# Fitting a nanobody to a blue copper domain

A tryptophan marks this site, set among β-strands rich in alanine, valine and threonine. The target is a blue (type 1) copper domain-containing protein from Actinomycetota, and the binder is a nanobody.

Target sequence: MLADMGMTRMVGGDAPMGARMMLDAAPASTSAGTVTFVASNMGWRTHELVVMPLSDQAAAGRRVAGADGRVAEDDSLGEASSSCAAGSGEGIDAGAVGWVTLRLAPGRYELVCNLKNHYVNGMYEELTIR

Starting nanobody: EVQLVESGGGLVQPGGSLRLSCAASGRTFSIYLMAWYRQAPGKGRELVAGIFSSGITFYADSVKGRFTISRDNAKNTLYLQMNSLRPEDTAVYYCAAVPLSYRGSFINILNDKSYWGQGTLVTVSS

Modelled complex:
């Protein structure tokens, strides 16, 4: 039980397949324009928030993970992290808060945690921008 | 549902201090994530600091160590203590509120449809 060892923090929140995980966002829809995402890590692993477009016919959670247990981020619009608004790729440690501000056009988007196996374990959610 | 009114802005010299207040009325203050944003002339609005109902805080890197956000849920008031002010802190400061989600790691906050105050001007000039 490494997560409970005092001031020690997990770096690199890799997970086995099948671990119970959740990404929950509210509201599920909002207005186009400038949107600030504030991510609070209430778990005990490192997480991240990546914002990606979702095509009209796609469902959230259907991206294909590679051998490394991660999905492609080629279409990423931005990432929140614990170190700054622009994100450094460090992730958001347990108990920490990360944030990012993006300009979003109307459309569908997917909010993703893309640490190893997190997406396939359920760390995604759809966002509609109107 | 919630109305927000900022106060405490003014003219201050570099290195000075100001304390901003944001009075909330309407719905229960404690259900909101509260934040301060600022908008400098010719720039977009940017996050300054936020505070969850639990008391957990977060700050933009540009203000860490100089600004302190706090809330008094009994008085429905949000505060921003600003110390060691610099000319680049000159902006209109806005209080904002968004309903808090306690599920998982991620919360949506703040766009045009969030609850915003009218703003209070802070000018840092020698």
């Amino acid at each position: 039980m490494l997560a409970d060892m005092g001031m020690t923090r997990m770096v690199g929140g890799d997970a086995p397949m099948g671990a119970r995980m959740m990404l929950d966002a509210a509201p599920a829809s909002t207005s186009a324009g400038t949107v600030t995402f504030v991510a609070s890590n209430m778990g005990w692993r490192t997480h991240e928030l990546v914002v990606m477009p979702l095509s009209d016919q796609a469902a959230a959670g259907r991206r294909v993970a590679g051998a490394d247990g991660r999905v492609a981020e080629d279409d990423s619009l931005g990432e929140a992290s614990s170190s700054c608004a622009a994100g450094s790729g460090e992730g958001i440690d347990a108990g920490a808060v990360g944030w990012v501000t993006l300009r979003l056009a109307p459309g569908r988007y997917e909010l993703v945690c893309n640490l190893k196996n997190h997406y396939v374990n359920g760390m995604y959610e759809e966002l509609t921008i109107r | 549902e919630v109305q927000l009114v900022e106060s405490g802005g003014g003219l201050v010299q570099p290195g000075g201090s100001l304390r901003l207040s944001c009075a909330a009325s309407g719905r229960t203050f404690s259900i909101y994530l509260m934040a301060w944003y600022r908008q400098a002339p010719g720039k977009g609005r940017e996050l300054v600091a936020g505070i969850f109902s639990s008391g957990i805080t977060f700050y933009a890197d540009s203000v860490k160590g100089r600004f302190t956000i706090s809330r008094d849920n009994a008085k429905n008031t949000l505060y921003l203590q600003m110390n060691s002010l610099r000319p680049e802190d000159t902006a209109v400061y806005y209080c904002a509120a968004v309903p808090l989600s306690y599920r998982g790691s991620f919360i949506n906050i703040l766009n045009d449809k969030s609850y915003w105050g009218q703003g209070t001007l802070v000018t840092v000039s020698s």

All structures and outcomes here are computed predictions, untested by experiment. Each design mutates the incumbent, the best binder so far, and is compared with it. Mutated residues always belong to the binder, and numbering runs sequentially along each chain, without an antibody scheme.

## 1. Ile56Val, Gly104Met and Asn111Asp

With Ile56Val in CDR2 and Gly104Met and Asn111Asp in CDR3, predicted engagement of the target wanes. Originally, Ile56 grazes target Val97, Gly104 grazes target Asp24 and Met42, and Asn111 hydrogen-bonds to target Thr30. The variant cannot be placed reliably, so contacts cannot explain the loss. The starting design stays.

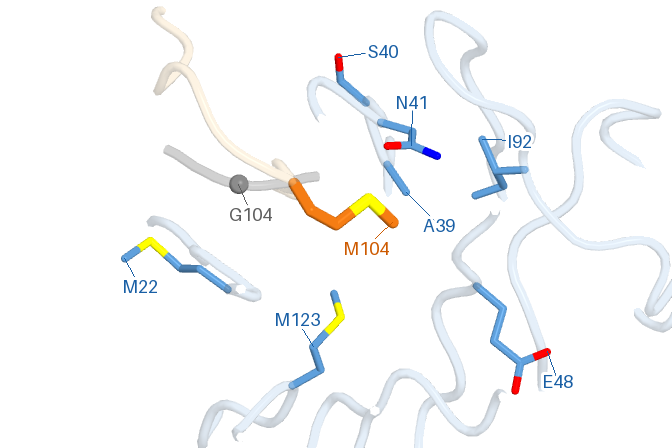
Gly104Met, old residue gray and new orange, with target residues including Met22, Ser40 and Asn41 in blue. These views use one predicted model apiece and draw its polar contacts as dashes; some don't hold up in repeat predictions, and the text doesn't count them.

## 2. Leu110Val

At first pass, Leu110Val seems to help predicted binding. Both versions of this CDR3 residue form a backbone hydrogen bond with target Thr36, so contacts leave the gain unexplained. Valine branches at its β-carbon and favors extended backbones, which may steady the pairing. This design becomes the incumbent.

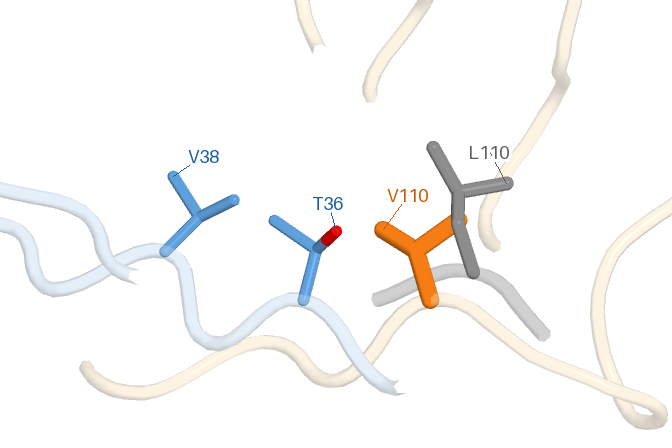
Leu110Val beside target Thr36 and Val38.

## 3. Ile107Val, Asn108Val and Val110Ile

If the incumbent receives Ile107Val, Asn108Val and Val110Ile, it is expected to bind far more strongly. These CDR3 positions keep their backbone bonds to target Asp24, Ala26, Val38 and Thr36. Val107 now rests against target Ala25, Phe37 and Leu49, while Ile110 adds contact with target Val38. Binder Phe106 trades target Met42 for Leu23, Ala39 and Asn41.

An unbroken β-branched stretch plausibly suits pairing with the target's strands, although this design cannot apportion the credit. All three mutations carry forward.

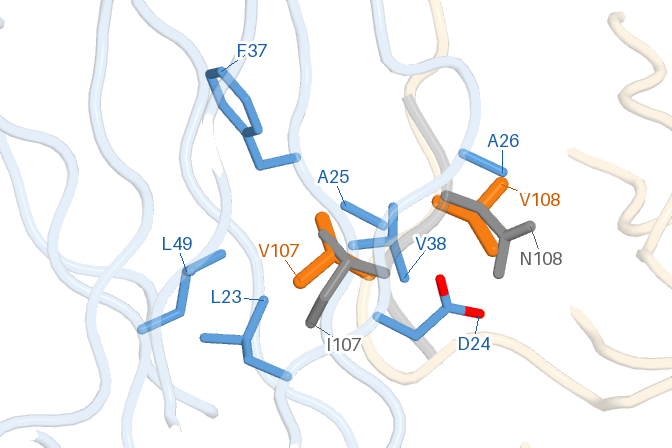
Ile107Val and Asn108Val with target Asp24, Ala26, Phe37 and Val38.

## 4. Val107Ile

Modelled engagement weakens when Val107Ile restores the isoleucine. The backbone bonds survive, and the larger side chain additionally reaches target Leu23, Ala39 and Leu111. More contact need not mean a better fit: the extra carbon may crowd a space that valine already fills. Val107 stays.

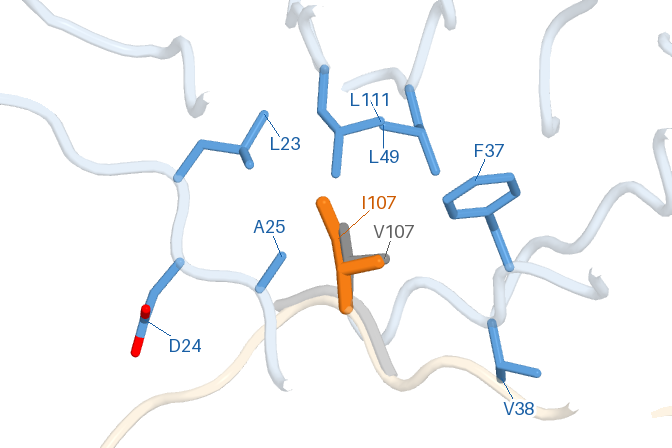
Val107Ile among target Leu23, Phe37, Leu49 and Leu111.

## 5. Lys113Asp

Lys113Asp, further along CDR3, appears to improve computed binding. Lysine merely leans on target Ser31, whereas aspartate hydrogen-bonds to target Thr30 and Ser31, including the latter's backbone. Binder Asn111 also gains a bond to that backbone. A short carboxylate seems well matched to these hydrogen-bond donors, and Asp113 joins the incumbent.

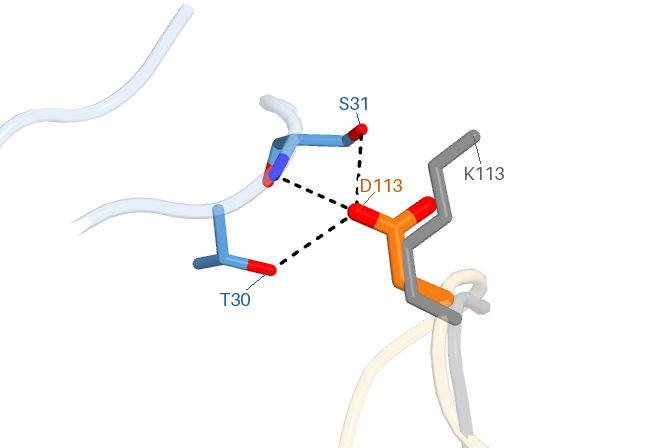
Lys113Asp beside target Thr30 and Ser31.

## 6. Phe58Trp

Given Phe58Trp in CDR2, the nanobody is predicted to bind less strongly. Either ring lies against target Val38, Val97 and Trp99. Binder Leu33 loses contact with target Val38 as binder Ile110 gains it, and binder Arg103 forms a salt bridge with target Asp24. The bulkier indole may disturb neighboring packing, though these mixed changes settle little. Phe58 is kept.

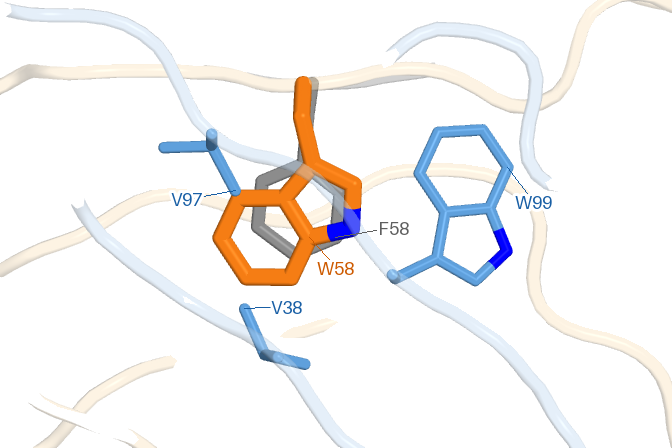
Phe58Trp with target Val38, Val97 and Trp99.

## 7. Asn111Thr

Engagement by the Asn111Thr variant declines in the prediction. Threonine preserves the hydrogen bond to target Thr30 and the contact with target Val35, but loses the bond to the backbone of target Ser31. Asparagine's longer reach probably matters, and a new salt bridge from binder Asp113 to target Arg130 does not compensate. Asn111 remains.

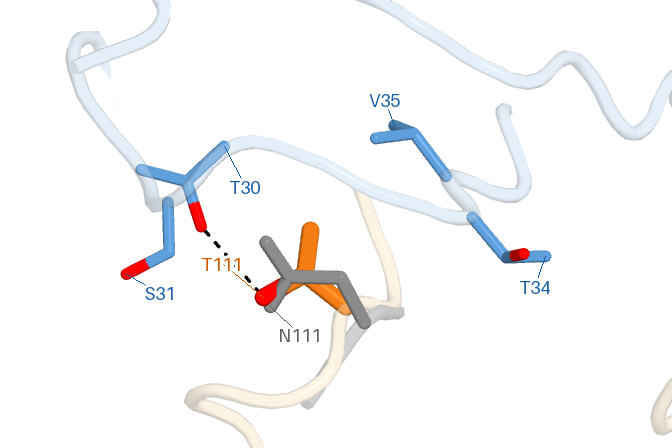
Asn111Thr near target Thr30, Ser31 and Val35.

## 8. Tyr102Arg

On a first look, Tyr102Arg seems neutral for predicted binding. Both CDR3 side chains lie against target Ala26 and Pro27, suggesting that arginine's aliphatic stem can stand in for the ring. The incumbent keeps Tyr102.

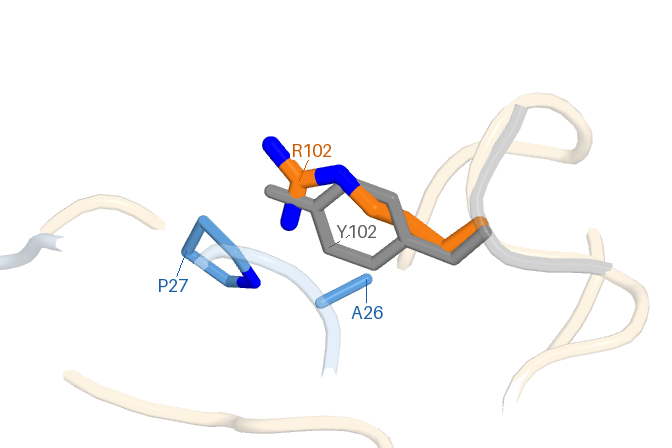
Tyr102Arg beside target Ala26 and Pro27.

## 9. Phe106Leu

If CDR3 takes Phe106Leu, binding is expected to weaken. Phenylalanine touches target Leu23, Ala39, Ser40, Asn41 and His47, while its backbone bonds to target Asp24 and Ser40. Leucine retains only the Ser40 bond. Hydrophobicity alone seems insufficient, and the broad ring may also hold the backbone in place. Phe106 stays.

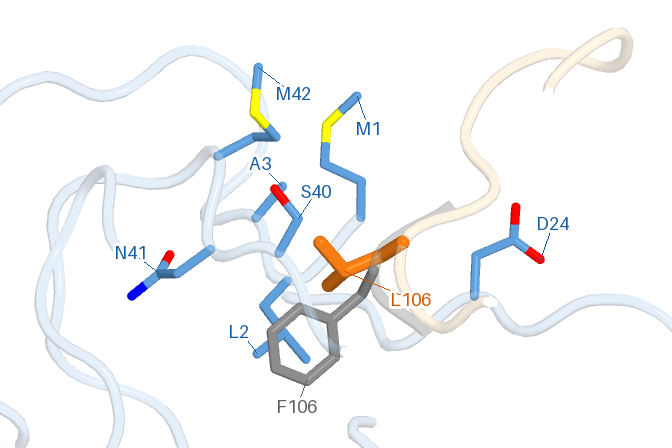
Phe106Leu with target Asp24, Ser40, Asn41 and Met42.

## 10. Val107Phe

With Val107Phe, computed engagement falls sharply. The ring still reaches target Ala25, Phe37 and Leu49, and adds Leu111, but the backbone bonds to target Asp24 and Ala26 disappear. Binder Phe106 also loses its backbone pairing with target Asp24. Excess bulk probably pries the strands apart, consistent with isoleucine's milder penalty. The incumbent stands.

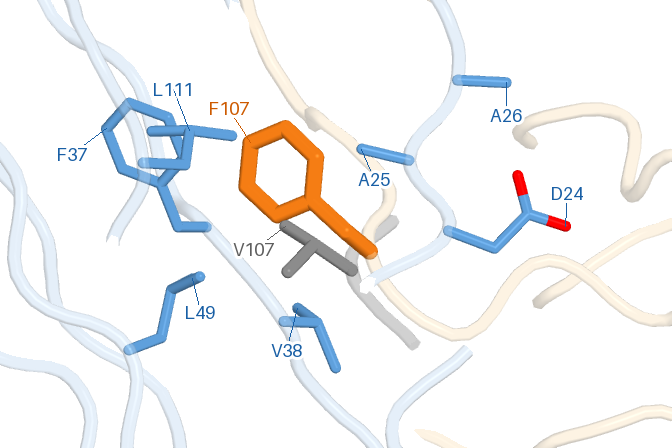
Val107Phe among target Ala25, Phe37, Leu49 and Leu111.

## 11. Ile56Leu, Phe106Tyr and Asp113Tyr

Together, Ile56Leu, Phe106Tyr and Asp113Tyr seem to hurt predicted binding badly. Leu56 makes fuller contact with target Val97. Tyr106 lies against target Asp24 and Met42, giving up phenylalanine's packing and its bonds to Asp24. Tyr113 touches target Ser31 without aspartate's hydrogen bonds. Either tyrosine could be costly, but no mutation is isolated here, and none is kept.

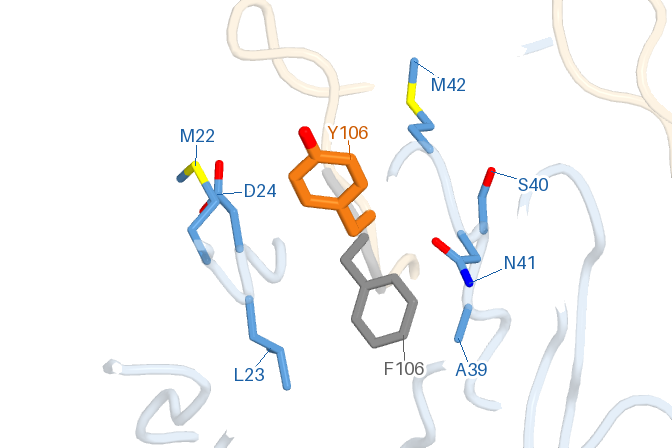
Phe106Tyr with target Leu23, Asp24, Ser40 and Met42.

## 12. Asp113Arg

Carrying Asp113Arg, the binder is predicted to hold the target less tightly. Arginine rests on target Ser31, as lysine and tyrosine do, and forfeits the hydrogen bonds to target Thr30 and Ser31. This again suggests a preference for a short acceptor, and Asp113 remains.

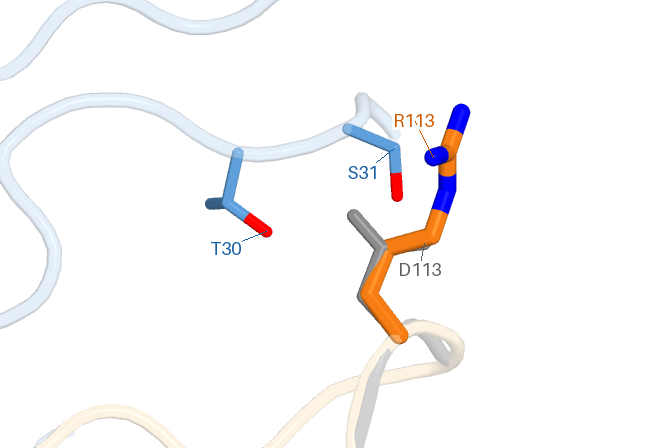
Asp113Arg beside target Thr30 and Ser31.

## 13. Ile109Gly

Modelled engagement by the Ile109Gly variant drops steeply. This CDR3 position keeps its backbone bond to target Ala26, but loses isoleucine's packing against target Pro27, Phe37 and Leu127. Glycine probably leaves a hydrophobic hollow empty and loosens the strand. Ile109 is retained.

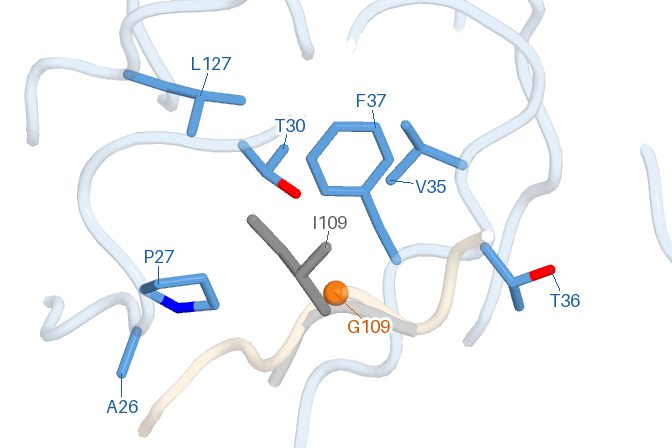
Ile109Gly with target Ala26, Pro27, Phe37 and Leu127.

## 14. Tyr102Trp, Val107Ser and Asn111Val

The combination of Tyr102Trp, Val107Ser and Asn111Val appears very damaging to computed binding. The nanobody shifts, and Trp102 leaves target Ala26 and Pro27 to skim Asp24. Ser107 pairs with target Ser40 instead of Asp24 and Ala26, while Val111 pairs with target Thr36 and loses the bonds to Thr30 and Ser31. Removing hydrophobic and polar anchors together may let CDR3 slip out of register, though individual effects cannot be separated. The incumbent is unchanged.

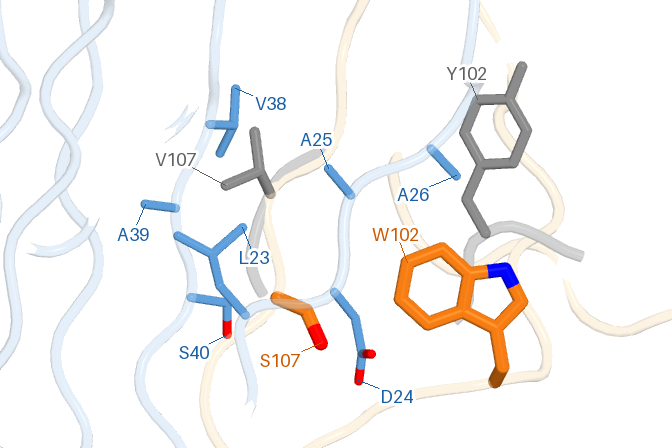
Val107Ser and Tyr102Trp with target Asp24, Ala26, Val38 and Ser40.

## 15. Phe52Val

If CDR2 takes Phe52Val, the nanobody is expected to bind about as strongly. Phenylalanine covers target Val38, Ser40 and Val97, whereas valine only brushes Ser40. Binder Ile56 gains packing against target Val97, perhaps offsetting the loss. Phe52 stays.

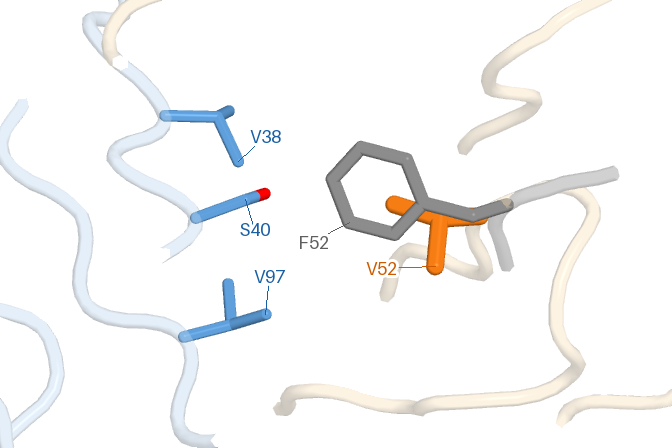
Phe52Val near target Val38, Ser40 and Val97.

## What the target wants

The best overall is design 5, predicted to bind far better than the start and with a confidently modelled interface. It differs from the start by Ile107Val, Asn108Val, Leu110Ile and Lys113Asp.

Final nanobody: EVQLVESGGGLVQPGGSLRLSCAASGRTFSIYLMAWYRQAPGKGRELVAGIFSSGITFYADSVKGRFTISRDNAKNTLYLQMNSLRPEDTAVYYCAAVPLSYRGSFVVIINDDSYWGQGTLVTVSS

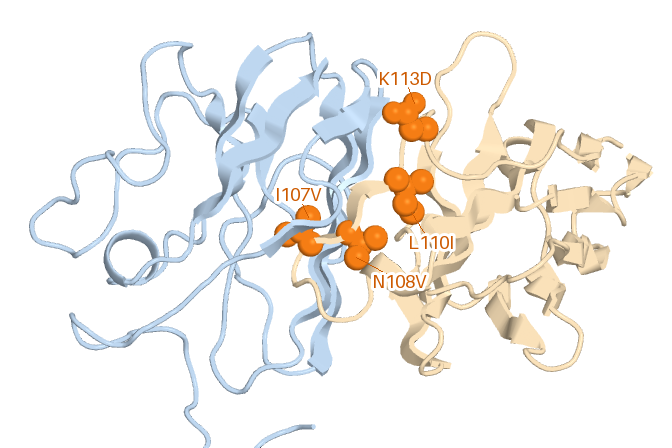
The final complex, target pale blue and binder pale orange, with side chains that differ from the start as orange spheres.

The predictions favor a CDR3 whose residues 106 to 110 pair backbone to backbone with the target's strands. They prefer phenylalanine at 106, a compact valine at 107 and isoleucine at 109, with β-branched residues also at 108 and 110. Binder Asn111 and Asp113 supply hydrogen bonds to target Thr30 and Ser31, while binder Phe58 covers the hydrophobic patch around target Trp99. Binder positions 52 and 102 look more tolerant.

By the same predictions, avoid extra bulk at binder positions 58 and 107, losing the ring at 106 or the side chain at 109, shortening 111, and long cationic residues at 113. Added contacts appear to count for little unless the side chain fits and the existing hydrogen bonds survive.